The target is the UPF0250 protein C5O18_04235 from Gammaproteobacteria: MTTKSTDIQNEELWQFPVAAYPLKVMGEARFPLAQIVADIIRRHVPDFDPATIEMQPSSKGTYVSVRATFPVERKEQINGLYADLAAEPAVKMAL

The starting design is a minibinder of 87 residues: SLRKILKKLVDSFFDLLKKDPKNKKKIAEFLIKLKKKDKKIFAIVIKLIMEKRFGASGEEFEKFANDFIEMLRESDEDIKKFVKLLV

The effects described here, structures and outcomes alike, are predictions from a structural model, plausible but untested by experiment.

The site lies mostly on the target's strands. The binder's Met50, Phe54, Phe61, Phe64, Phe68 and Phe82, from helices 3 to 5, cover a hydrophobic surface formed by target Met26, Tyr63, Met93 and Leu95. Binder Glu60 hydrogen-bonds to the target loop from Ser58 to Thr62, and binder Lys81 to target Tyr21. Below, target residues are always labelled as such, and all others belong to the binder.

## Design 1

With Arg3Tyr + Lys81Leu, the binder is predicted to bind more weakly than the starting design. Position 3, in helix 1, has no lasting contact with the target in either form. In helix 5, Leu81 keeps lysine's contact with target Leu95 and adds target Pro22, but it cannot hydrogen-bond to target Tyr21. The binder also docks differently.

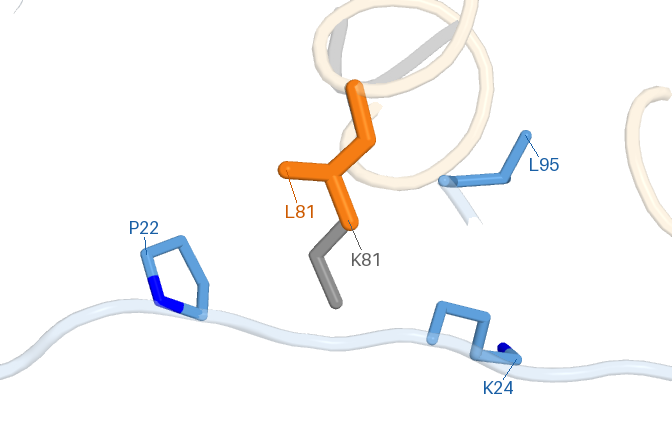
Lys81Leu near target Pro22, Lys24 and Leu95, with the old binder overlaid on the new pose (old side chain gray, new one orange, target residues blue). Dashes in these pictures mark polar contacts in a single prediction; the description keeps to bonds found in a majority of the models.

## Design 2

Lys33Glu + Lys81Leu also weakens predicted binding. The charge reversal in helix 2 involves no stable contact, while Leu81 touches only target Leu95 in a shifted pose. The substitution shared with design 1 is the natural suspect, though neither design tests it alone.

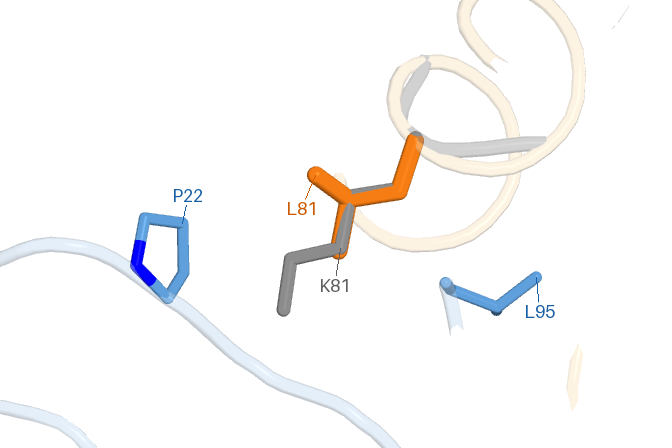
Lys81Leu beside target Pro22 and Leu95, with the old binder overlaid on the new pose.

## Design 3

The Lys36Tyr + Met50Ile design is predicted to bind far more weakly. It cannot be placed reliably on the target, so only the old contacts offer clues. Lys36 in helix 2 has no lasting partner, whereas Met50 in helix 3 rests on target Met26 and Met93. A branched isoleucine may fit there less well than flexible methionine.

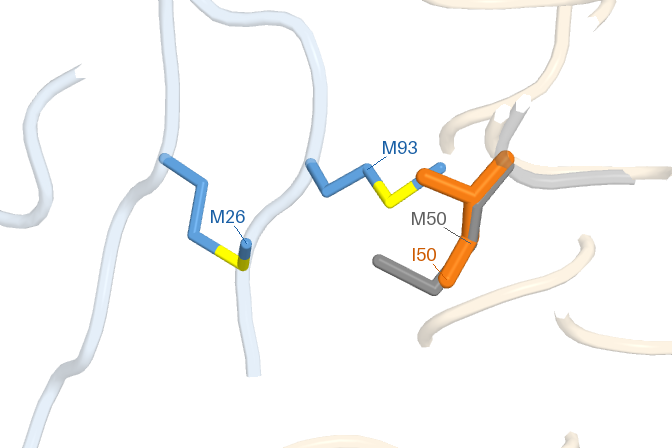
Met50Ile with target Met26 and Met93, the variant superimposed on the earlier pose.

## Design 4

Predicted binding is again far weaker with Met50Glu + Asp67Tyr + Asp76Val, and the pose is uncertain. In the starting design, Asp67 in helix 4 only grazes target Lys24, and Asp76 in helix 5 has no stable contact. Burying a glutamate against two target methionines is probably costly, but the other substitutions may contribute.

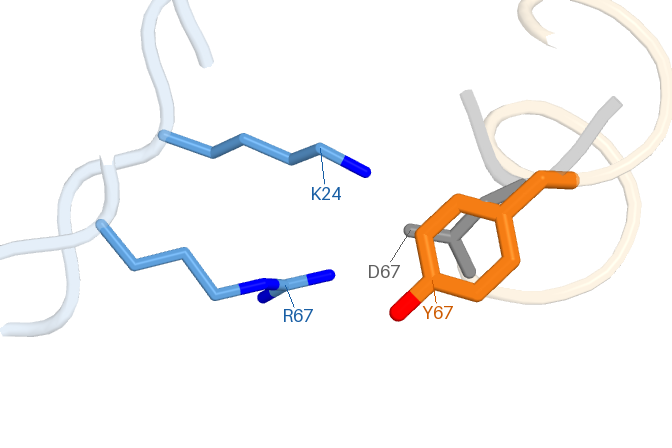
Asp67Tyr with target Lys24 and Arg67, the variant superimposed on the earlier pose.

## Design 5

Lys81Trp alone gives a design predicted to bind more weakly. Position 81 leaves target Tyr21 and Leu95 as the binder repositions. The tryptophan lies against target Met26, Pro57, Ser58 and Tyr63 to Ser65, and hydrogen-bonds to the backbone of target Gln56. Much of this is the surface Phe64 originally covers, so the new contacts probably come at the expense of existing ones.

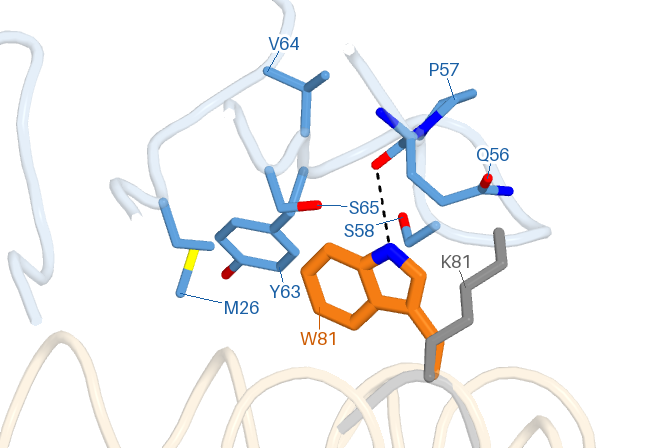
Lys81Trp among target Met26, Gln56 to Ser58 and Tyr63 to Ser65, with the old binder overlaid on the new pose.

## Design 6

Glu60Lys + Phe61Asp, both in helix 4, leads to weaker predicted binding. Glu60's hydrogen bonds to target Ser58, Thr62 and the loop backbone give way to a backbone bond between Lys60 and target Tyr63. In the altered pose, position 61 trades aromatic packing against that tyrosine for a salt bridge to target Lys92. A lysine side chain cannot accept hydrogen bonds as a carboxylate does, and the salt bridge apparently does not repay the losses.

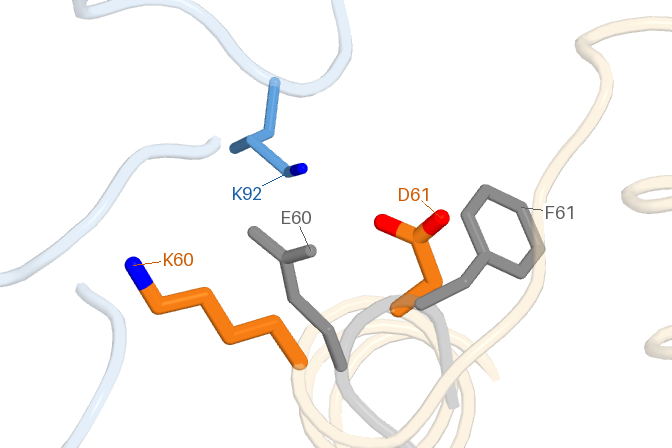
Glu60Lys + Phe61Asp with target Lys92, the old binder overlaid on the new pose.

## Design 7

With Phe61Met + Lys81Met, the binder is predicted to bind far more weakly. It settles differently, with Met61 touching target Met1 instead of target Tyr63. Met81 still meets target Leu95 but lacks the bond to target Tyr21. Hydrophobicity alone may be a poor replacement for a flat ring and a hydrogen-bond donor.

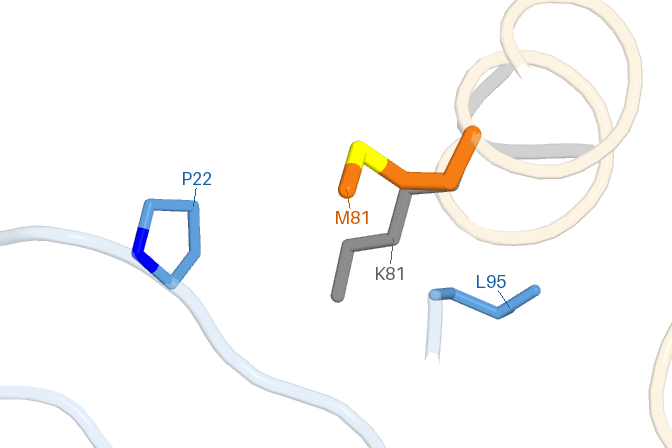
Lys81Met near target Pro22 and Leu95, with the old binder overlaid on the new pose.

## Design 8

The Lys84Arg design is predicted to bind more tightly and replaces the start as the best design so far. Neither side chain at this helix 5 position holds a steady contact with the target, so the contacts do not explain the gain. Arg84 is carried forward.

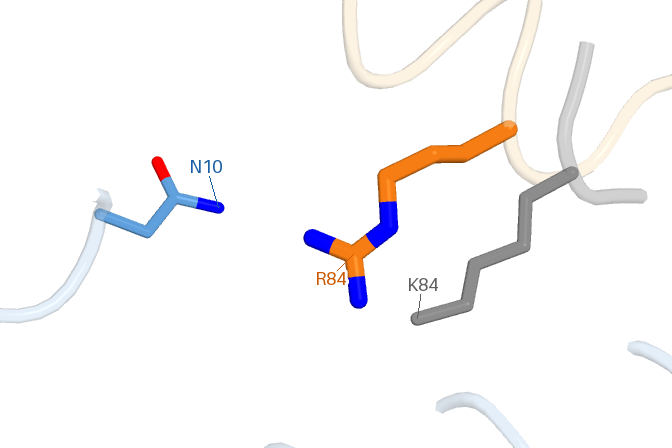
Lys84Arg shown with target Asn10.

## Design 9

Adding Lys24Ala + Glu77Arg + Leu85Trp leaves predicted binding about the same, and none of the three is kept. Position 24, in helix 2, has no stable contact either way. In helix 5, Glu77 only brushes target Leu13, while Arg77 lies against target Leu13 and Trp14. Trp85 retains leucine's contacts with target Tyr82 and Ala94, adds target Leu85, Ala86 and Val91 to Met93, and hydrogen-bonds to the backbone of target Lys92. Meanwhile Arg53 loses its bond to target Val91 and its packing against target Lys92, which may offset these gains.

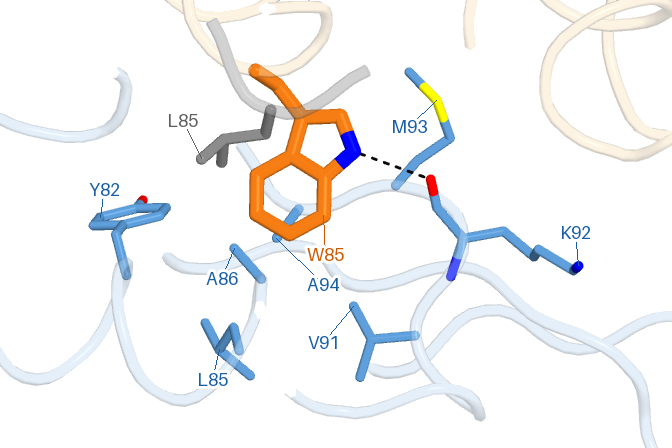
Leu85Trp among target Tyr82, Leu85, Ala86 and Val91 to Ala94.

## Design 10

Lys24Ala + Glu77Asp + Arg84Lys is predicted to weaken binding greatly. Ala24 remains out of contact, the shorter Asp77 loses the slight touch on target Leu13, and Lys84 meets target Asn10 in a changed pose. Undoing Lys84Arg probably accounts for part of the drop, but these small contact changes do not explain its size.

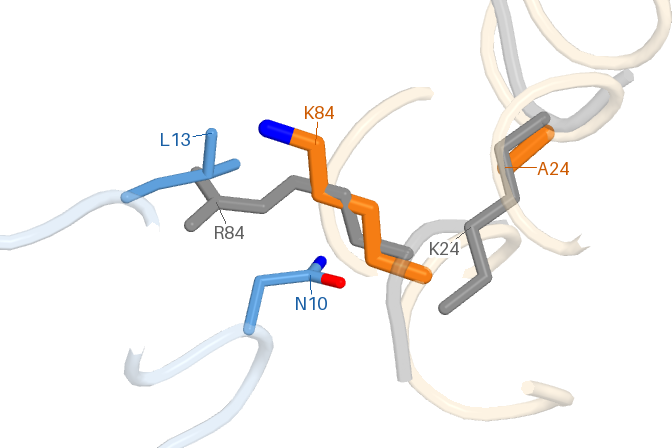
Arg84Lys and Lys24Ala with target Asn10 and Leu13, the old binder overlaid on the new pose.

## Design 11

The Phe61Asn + Lys81His design is predicted to bind far more weakly. As the binder shifts, His81 touches target Tyr21 and Leu95 and bonds to the latter's backbone, while Asn61 finds no lasting partner. Every replacement of Phe61 has now lost the packing against target Tyr63, suggesting that the ring matters, although none was made alone.

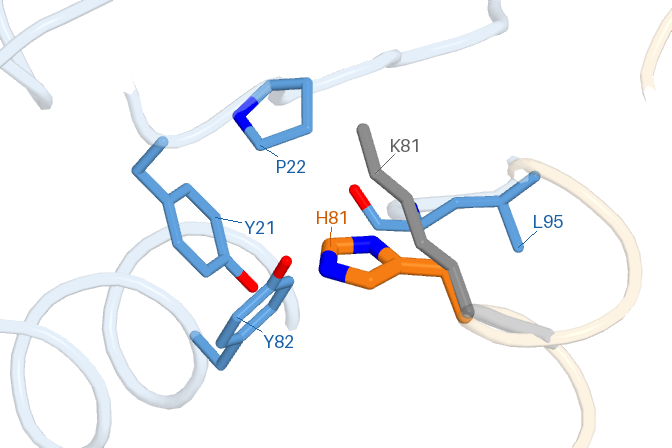
Lys81His with target Tyr21, Pro22, Tyr82 and Leu95, the old binder overlaid on the new pose.

## Design 12

With Arg53Ile + Leu85Trp, the binder is predicted to bind more tightly, and both substitutions join Arg84 in the best design so far. In helix 3, Arg53 hydrogen-bonds to the backbone of target Val91 and Lys92 but holds its positive charge near that lysine's. Ile53 gives up the bonds, removes the repulsion and still rests on target Lys92 and Met93. Trp85 spreads over target Leu85, Ala86 and Val91 to Ala94, bonding to the backbone of target Lys92.

Elsewhere, Phe82 gains target Leu95 as Met71 and Leu72 lose it, and Met50 leaves target Met26. Since Trp85 brings no net gain in design 9, it may work better once Arg53 no longer competes for the same stretch of backbone.

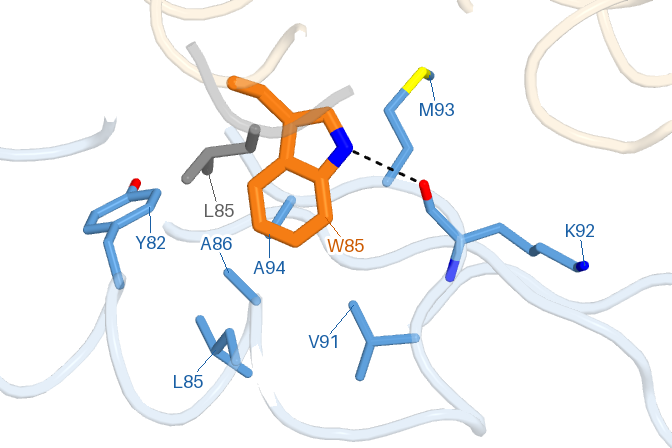
Leu85Trp with target Tyr82, Leu85, Ala86 and Val91 to Ala94.

## Design 13

Lys24Ala + Ile49Ala makes little difference to predicted binding and is not kept. In the best design so far, Lys24 hydrogen-bonds to the backbone of target Ser5. That bond disappears, along with a few contacts elsewhere, including Lys81's with target Tyr21. Position 49 in helix 3 has no stable target contact before or after.

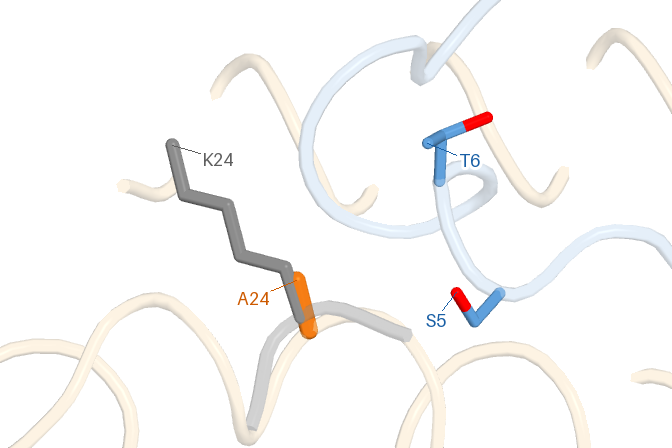
Lys24Ala beside target Ser5 and Thr6.

## Design 14

With Lys24Ala alone, the binder is predicted to bind about as tightly, so design 12 remains the best design so far. The bond to target Ser5 goes again, and Arg84 loses its contact with target Thr6 and its salt bridge to target Glu12. These interactions seem to be worth little, as is common for polar contacts that compete with water.

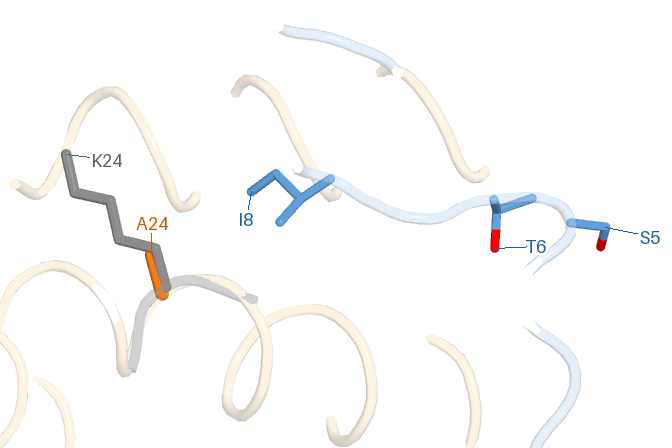
Lys24Ala with target Ser5, Thr6 and Ile8.

## Design 15

Predicted binding becomes far weaker with Lys24Ala + Lys81Leu. Lys81 lies against target Trp14, Tyr21 and Leu95, whereas Leu81 reaches only target Pro22 in a different pose, with Ala24 just skimming target Leu13. Comparison with design 14 attributes the drop to adding Lys81Leu in this setting.

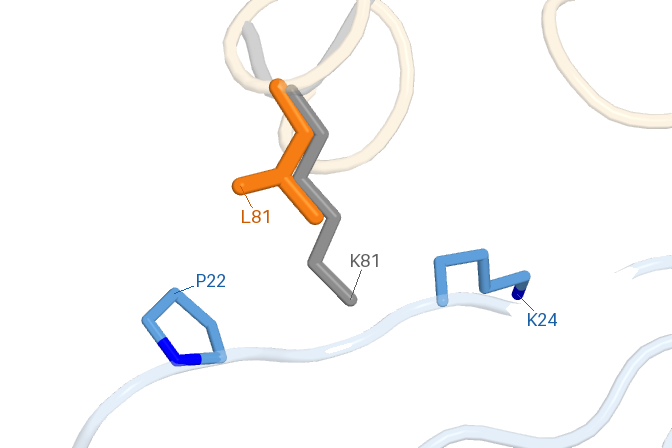
Lys81Leu near target Pro22 and Lys24, with the old binder overlaid on the new pose.

## Design 16

The Lys24Ala + Glu77Arg + Lys81Leu design is predicted to bind more tightly, and all three substitutions pass into the best design so far. Where Glu77 has no steady partner, Arg77 lies along target Leu13 and Trp14 and hydrogen-bonds to that leucine's backbone. Leu81 sits against target Leu13 and Leu95, and Ala24 against target Ile8. Lys80 also reaches target Leu13 and Met50 regains target Met26, although Arg84's salt bridge is lost.

Only Glu77Arg separates this design from design 15, so it is responsible for the reversal. Yet it gives no net gain in design 9. A reasonable inference is that the substitutions cooperate, with Arg77 holding target Leu13 where Leu81 can use it as a hydrophobic partner.

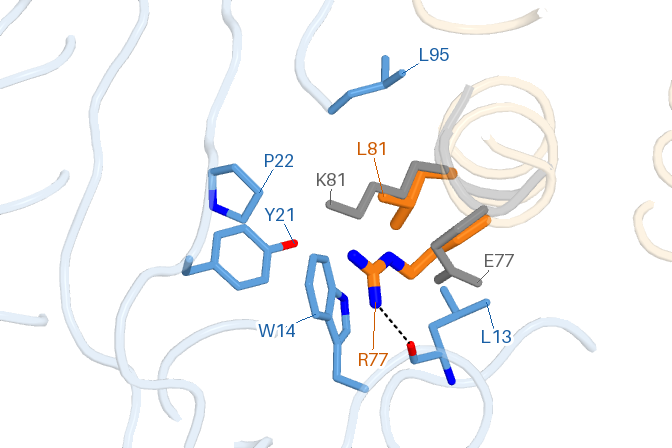
Lys81Leu and Glu77Arg with target Leu13, Trp14, Tyr21, Pro22 and Leu95.

## Design 17

Lys22Met leaves predicted binding essentially unchanged and is not adopted. In helix 2, Lys22 touches target Asp7, and methionine keeps that contact while adding target Thr6. The positive charge seems dispensable here.

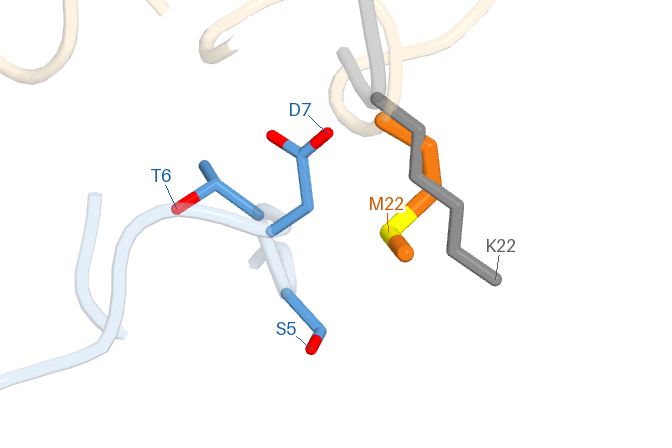
Lys22Met beside target Ser5, Thr6 and Asp7.

## The final design

The best design overall is design 16: SLRKILKKLVDSFFDLLKKDPKNAKKIAEFLIKLKKKDKKIFAIVIKLIMEKIFGASGEEFEKFANDFIEMLRESDRDIKLFVRWLV

It carries Lys24Ala + Arg53Ile + Glu77Arg + Lys81Leu + Lys84Arg + Leu85Trp. It is predicted to bind far more tightly than the starting design, with a confidently modelled interface.

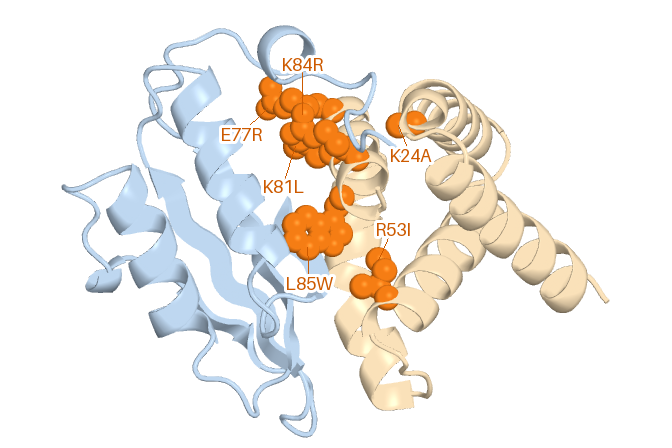
The final complex, with the target pale blue, the binder pale orange and the side chains that differ from the start as orange spheres.

## What this target wants

The predictions favor a hydrophobic, largely aromatic core, with Met50, Phe54, Phe61, Phe64, Phe68 and Phe82 covering target Met26, Tyr63, Met93 and Leu95. Beside it, they favor a carboxylate at position 60 to hydrogen-bond with the target loop from Ser58 to Thr62.

Around target Lys92, the preferred pair is an uncharged, hydrophobic residue at 53 and a tryptophan at 85, which offers both a broad surface and a hydrogen-bond donor. Toward the target's N-terminus, the predictions favor Arg77 together with Leu81 around target Leu13, and Arg84, which in the final complex bonds to target Ile8 and Asn10. Positions 22 and 24 tolerate losing their charge.

Designs that replace Met50, Glu60 or Phe61 are all predicted to bind more weakly, so those residues are best left in place, though each was changed only alongside others. The predictions also argue against replacing Lys81 without support from its neighbors: the only favored replacement is leucine accompanied by Arg77.